User: The target is the KH-like domain of the GTPase Der from Mycoplasmopsis pulmonis.

Its sequence: REIKQNLLNDLLVDMQTMNPLTFKGKKLEIKHIKKTNDPVPTFLLFVNNPNIVHFSYLRYIENQIRDYFDFTGCPINLVLKKNK

The starting minibinder: SDAERLIKRIRLAGDPDAERVARKLRMLKRFLEHTKDPDVRRFIRAILKGDEKAMRKLKKEFRKKKDKISRYLIRLAEMVERLLEKARENELSQ

Modelled complex:
Amino acid sequence: REIKQNLLNDLLVDMQTMNPLTFKGKKLEIKHIKKTNDPVPTFLLFVNNPNIVHFSYLRYIENQIRDYFDFTGCPINLVLKKNK
Amino acid sequence: SDAERLIKRIRLAGDPDAERVARKLRMLKRFLEHTKDPDVRRFIRAILKGDEKAMRKLKKEFRKKKDKISRYLIRLAEMVERLLEKARENELSQ
Repeated sequence: REIKQNLLNDLLVDMQTMNPLTFKGKKLEIKHIKKTNDPVPTFLLFVNNPNIVHFSYLRYIENQIRDYFDFTGCPINLVLKKNK
Repeated sequence: SDAERLIKRIRLAGDPDAERVARKLRMLKRFLEHTKDPDVRRFIRAILKGDEKAMRKLKKEFRKKKDKISRYLIRLAEMVERLLEKARENELSQ
């Protein structure tokens, strides 16, 4: 299933506006998101600090992707990358 | 749900923005479950119901606030209002 990049950009802005993420006082910022063409849909999240991303926030992002793009009931993968 | 009924209404606009707004409305519904601010909750509910009178009133109140979520809700309300107006125009032209 193909997802247009502008929709991924919308998700990123909307998600971070509604739920700005901090963990132990440190701000997490997701700079960019890309979808791969793997058989299981895989989303690369380019973040400022991948070491502070708590598992519960990854679950939140996963659920947002499922709702936003109608992947309900489908396995998806999230991969954190350090933004250069 | 209120969000799904609104999504059906805005799709009558025949505008590609309708699907974009539909995605935002689904996310807003989820946000409502977690937000505690009663004014924000009231504005979100008005948007999800497509209550144009309430949205107009709440936009005026929220313009006095200077935070990101307030500006986001105002903008989303404006998008919903535009699509509802276009949907009504399309129904009348038939």

Where do they meet?

Advisor: At a mostly helical site, around target residues 7 to 20 and 60 to 68. The binder's second helix lies across it, and its fifth helix approaches target Asp14, Thr17 and Met18. All structures here, and every change's effect on binding, are computed rather than measured. Each round modifies the best design so far, called the template.

User: Does changing isoleucine 69 to arginine and tyrosine 72 to tryptophan raise, lower or preserve binding?

Advisor: It raises predicted binding, and both changes enter the template. Binder Arg69 lies against target Met18, as isoleucine does, and adds a hydrogen bond to its backbone. Binder Trp72 keeps tyrosine's contacts, including the hydrogen bond to target Asp14. The added bond may explain the gain, but nearby contacts also shift and neither change is isolated.

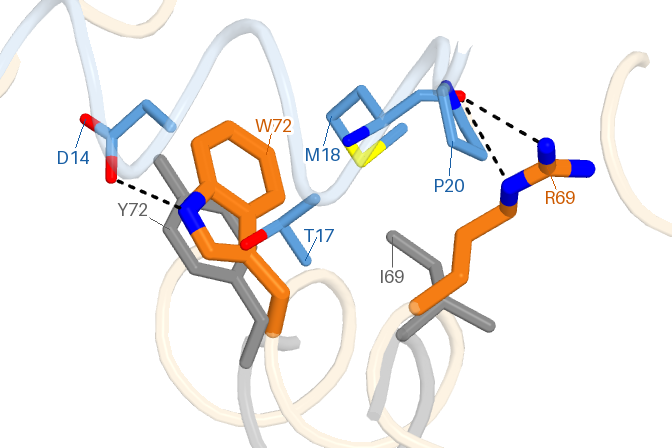
Isoleucine 69 to arginine and tyrosine 72 to tryptophan, with old side chains gray, new ones orange, and target Asp14, Thr17, Met18 and Pro20 blue. Here and below, any dashes link polar atoms that lie close in one sampled model; the text counts only contacts that most of the models share.

User: Tell me plainly whether lysine 24 to asparagine with phenylalanine 31 to methionine helps or harms binding.

Advisor: It harms predicted binding greatly. In the template, Lys24 forms a salt bridge with target Asp14, and Phe31 rests against target Met18 and Asn19. The variant cannot be placed reliably on the target, and either change could be responsible.

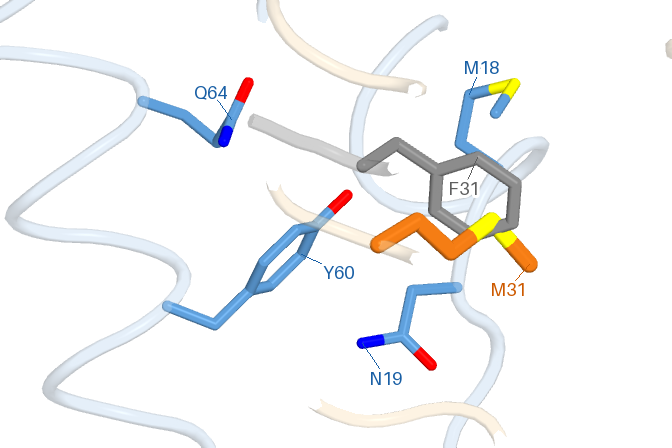
Phenylalanine 31 to methionine, near target Met18 and Asn19.

User: Does arginine 23 to tyrosine help or hurt?

Advisor: It is predicted to hurt. Binder Arg23 touches target Leu7 and Tyr68, whereas tyrosine reaches only Tyr68. The backbone hydrogen bond from binder Met27 to target Gln64 also disappears. A long, flexible chain may span this patch better than a ring.

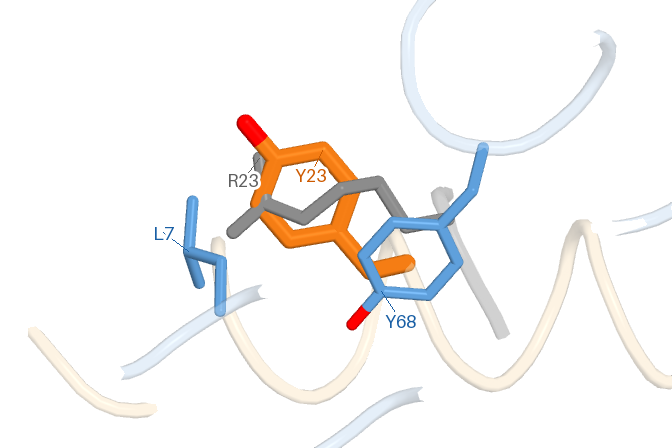
Arginine 23 to tyrosine, beside target Leu7 and Tyr68.

User: Is the variant with histidine 34 to arginine and tryptophan 72 to arginine worse than the template?

Advisor: Yes, it is computed to be worse. Binder position 34 touches target Tyr60 either way. Binder Arg72 forms a salt bridge with target Asp14 but gives up the ring's packing against it. That may be a poor trade, though the two changes are not separated.

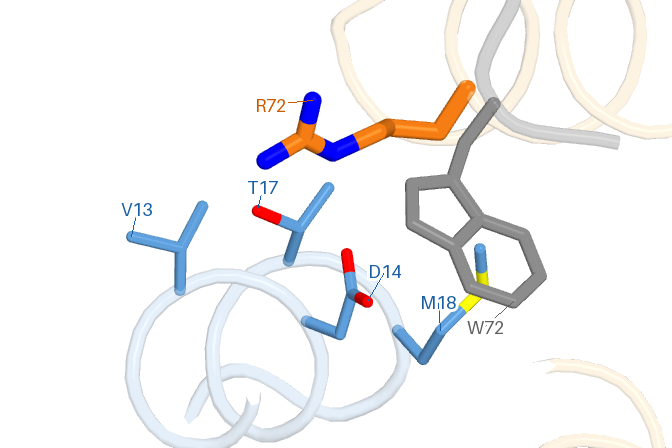
Tryptophan 72 to arginine, by target Asp14, Thr17 and Met18.

User: Indicate whether lysine 24 to threonine raises, lowers or preserves binding.

Advisor: It lowers predicted binding sharply, leaving no dependable bound arrangement. Threonine is short and uncharged, so it cannot replace lysine's salt bridge to target Asp14. As this is the only change, that charge pair looks like an anchor of the interface.

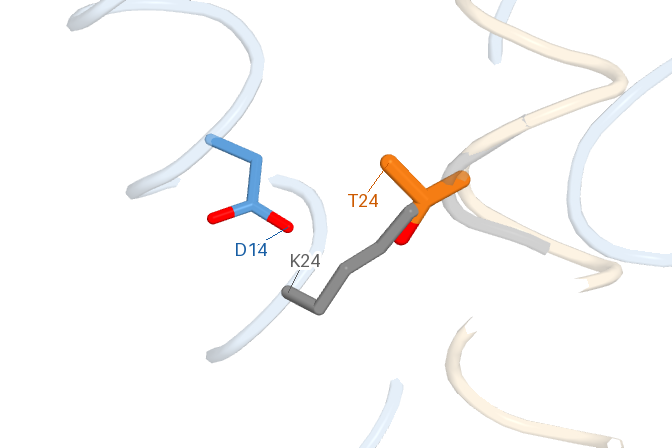
Lysine 24 to threonine, overlaid on the template's pose near target Asp14.

User: Do arginine 23 to tyrosine and lysine 24 to tyrosine together help or harm?

Advisor: They do severe harm in the prediction, and the binder's placement becomes uncertain. Tyrosine at binder position 23 is already unfavorable alone. The steeper fall here probably reflects removing the positive charge opposite target Asp14.

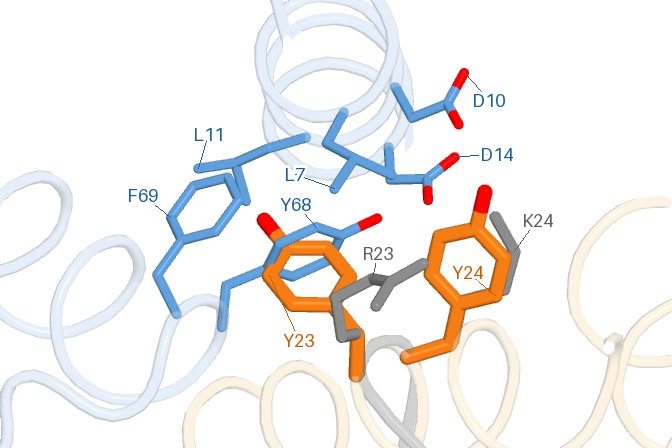
Arginine 23 and lysine 24 each changed to tyrosine, overlaid on the template's pose near target Leu7, Asp14 and Tyr68.

User: Does arginine 20 to lysine help or hurt?

Advisor: Neither: expected binding is about the same, and the template keeps arginine. Neither side chain holds a consistent target contact here, and the positive charge is conserved.

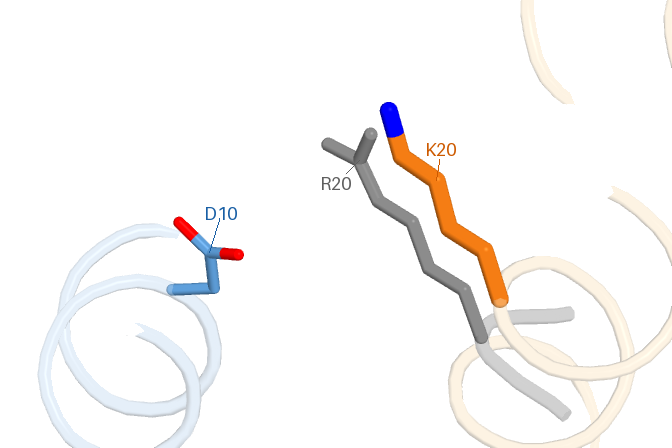
Arginine 20 to lysine, near target Asp10.

User: Is binding worse with leucine 28 to tryptophan and arginine 69 to phenylalanine?

Advisor: Yes, far worse as modelled, with no trustworthy complex. Binder Leu28 only grazes target Met18, and tryptophan may be too bulky there. Phenylalanine also cannot donate binder Arg69's hydrogen bond to that methionine's backbone. Either could matter.

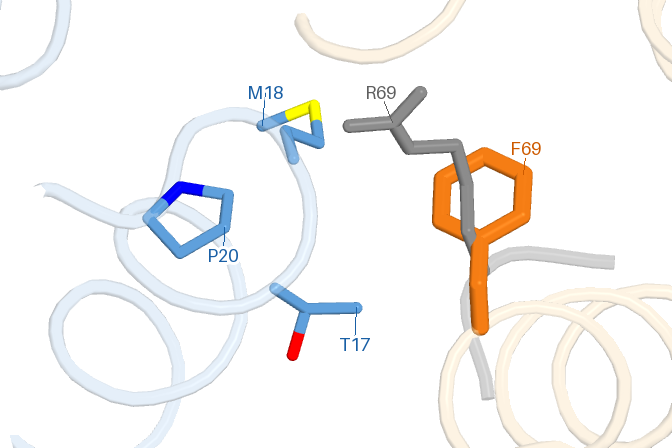
Arginine 69 to phenylalanine, by target Thr17, Met18 and Pro20.

User: Do arginine 23 to glutamate and leucine 73 to alanine raise, lower or preserve binding?

Advisor: They lower computed binding greatly, and no clear placement emerges. Glutamate puts a shorter, negative side chain where arginine meets target Leu7 and Tyr68. Alanine removes most of a side chain that touches target Met18. Both plausibly cost nonpolar contact.

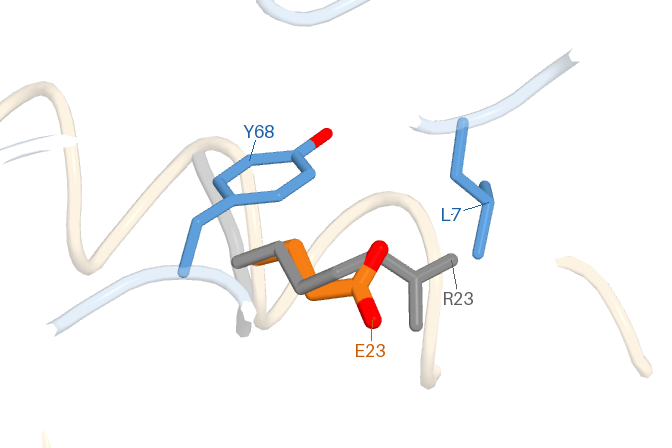
Arginine 23 to glutamate, beside target Leu7 and Tyr68.

User: Tell me whether methionine 27 to leucine with tryptophan 72 to lysine helps or harms.

Advisor: It harms predicted binding badly. Binder Leu27 gains target Leu11 and Tyr68, but loses Met18 and the backbone hydrogen bond to Gln64. Binder Lys72 replaces ring packing against target Asp14 with a salt bridge, which apparently cannot offset the losses.

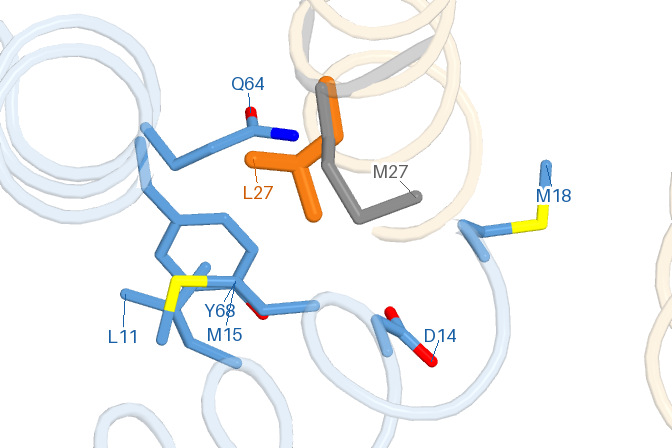
Methionine 27 to leucine, among target Leu11, Met18, Gln64 and Tyr68.

User: Does methionine 27 to phenylalanine with tryptophan 72 to lysine help or hurt?

Advisor: It is expected to hurt, though less than the previous pair. Binder Phe27 keeps target Met18 and adds Leu11 and Met15, while binder Lys72 again pairs with target Asp14. The two rounds differ only at position 27, suggesting that phenylalanine fits better than leucine.

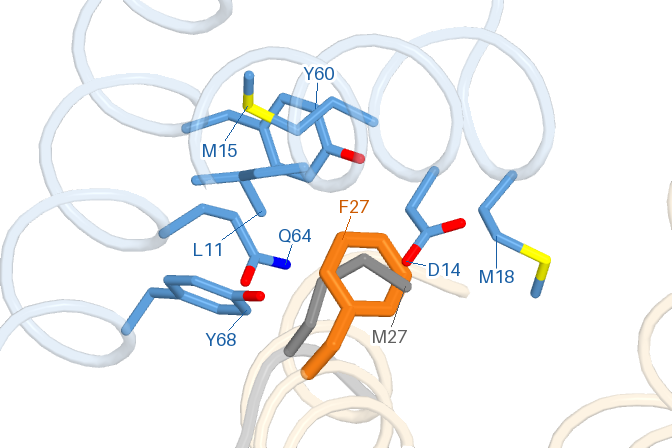
Methionine 27 to phenylalanine, among target Leu11, Met15 and Met18.

User: Is methionine 27 to phenylalanine alone worse than the template?

Advisor: No, it is predicted to be better, and Phe27 joins the template. It keeps methionine's contacts, including the backbone hydrogen bond to target Gln64, and adds target Leu11, Met15 and Tyr68. The ring seems to fill this largely hydrophobic patch more fully. This also identifies binder Lys72 as the previous round's liability.

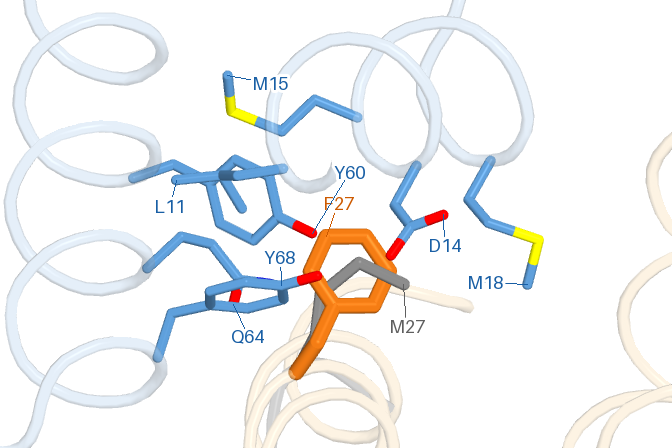
Methionine 27 to phenylalanine, with target Leu11, Met15, Gln64 and Tyr68.

User: Indicate whether isoleucine 44 to alanine with tryptophan 72 to tyrosine raises, lowers or preserves binding.

Advisor: It raises modelled binding, and both are carried forward. Binder position 44, on the third helix, has no lasting target contact either way, and the restored Tyr72 makes the same contacts as tryptophan. Binder Arg20 regains a salt bridge to target Asp10 that the starting design has, but contacts at the changed positions do not explain the gain.

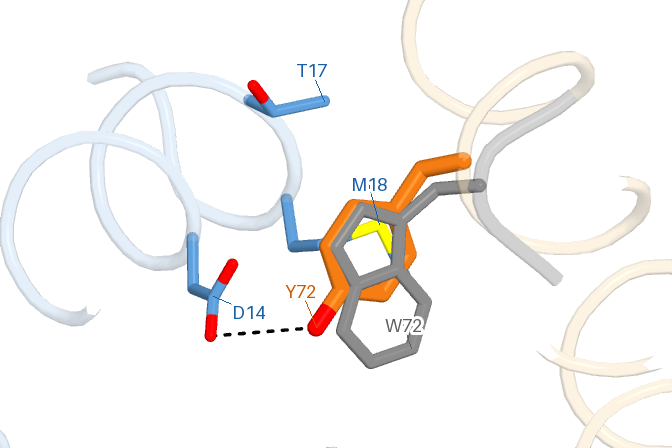
Tryptophan 72 to tyrosine, by target Asp14, Thr17 and Met18.

User: Plainly, do arginine 23 to methionine and arginine 30 to serine help or harm?

Advisor: They harm computed binding greatly. Binder Met23 keeps target Leu7 and Tyr68 and adds Phe69. Binder Ser30 hydrogen bonds to target Gln64 and Asp67, but lacks arginine's salt bridge to Asp67 and its packing along Tyr60, Asn63 and Gln64. That makes position 30 the likelier cause, although it is not tested alone.

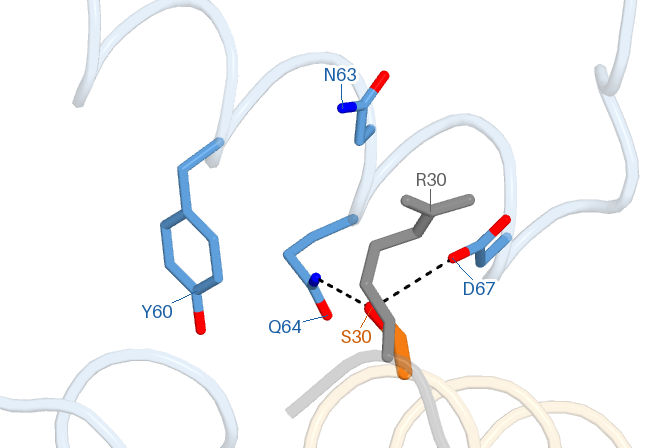
Arginine 30 to serine, facing target Tyr60, Asn63, Gln64 and Asp67.

User: Does arginine 26 to valine with arginine 69 to glutamate help or hurt?

Advisor: It hurts in the prediction. Binder Val26 still touches target Asp67 but offers that acid no positive charge. Binder Glu69 still touches target Met18 but loses the hydrogen bond to its backbone. Either loss may contribute.

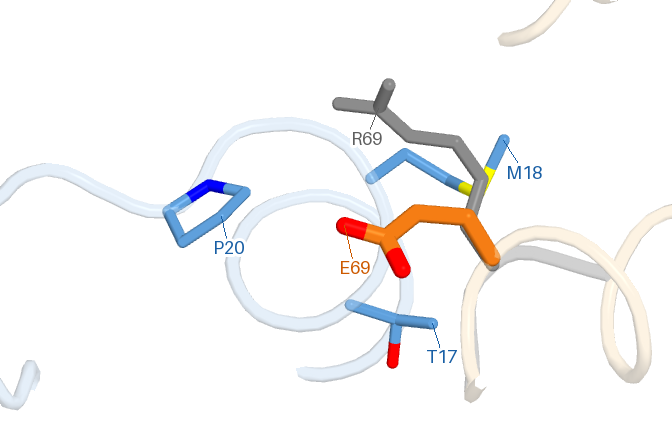
Arginine 69 to glutamate, near target Thr17, Met18 and Pro20.

User: Is the phenylalanine 27 to leucine variant worse at binding than the template?

Advisor: Yes, it is predicted to be worse. Leucine loses target Met15 and the backbone hydrogen bond to Gln64. Binder Arg69 and Leu73 also stop packing against target Met18. The smaller, branched side chain probably seats the binder less snugly.

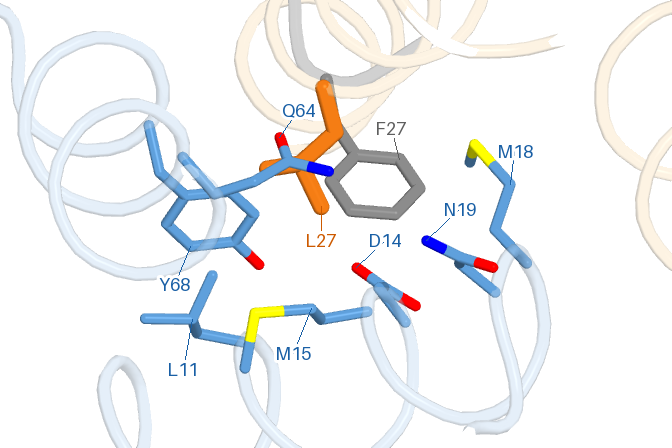
Phenylalanine 27 to leucine, among target Met15, Met18 and Gln64.

User: Which design comes out best?

Advisor: The template from round thirteen, which differs from the start by methionine 27 to phenylalanine, isoleucine 44 to alanine and isoleucine 69 to arginine. Its predicted binding is far better, and its interface is modelled with confidence.

Its sequence: SDAERLIKRIRLAGDPDAERVARKLRFLKRFLEHTKDPDVRRFARAILKGDEKAMRKLKKEFRKKKDKRSRYLIRLAEMVERLLEKARENELSQ

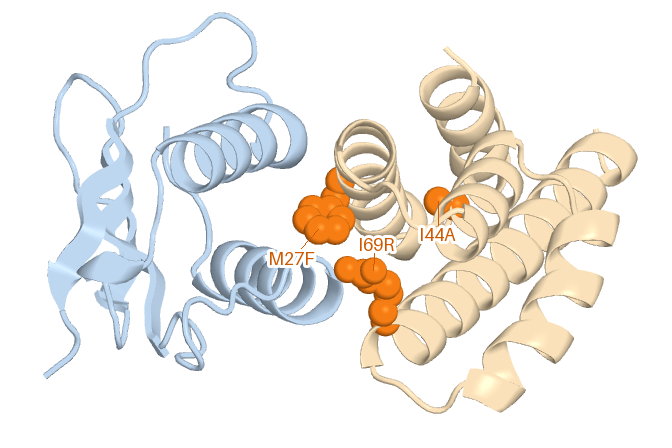
The whole final complex, with the target pale blue, the binder pale orange and side chains that differ from the start as orange spheres.

User: What does this target want from a binder?

Advisor: The predictions favor a hydrophobic center flanked by positive charges. Phenylalanine at binder position 27 covers target Leu11, Met15, Met18 and Tyr68, outperforming methionine and leucine. Beside it, binder Lys24 pairs with target Asp14, and binder Arg23 spans target Leu7 and Tyr68.

Evidence from paired changes is less direct, but supports binder Arg30 against target Asp67, binder Arg69 bonding to the target Met18 backbone, and binder Phe31 and Leu73 around that methionine. Binder position 72 does best with a ring that can hydrogen bond, either tyrosine or tryptophan.

The predictions argue against replacing binder Lys24, shrinking Phe27, putting tyrosine at 23, or trading the ring at 72 for a flexible positive side chain, even when that adds a salt bridge.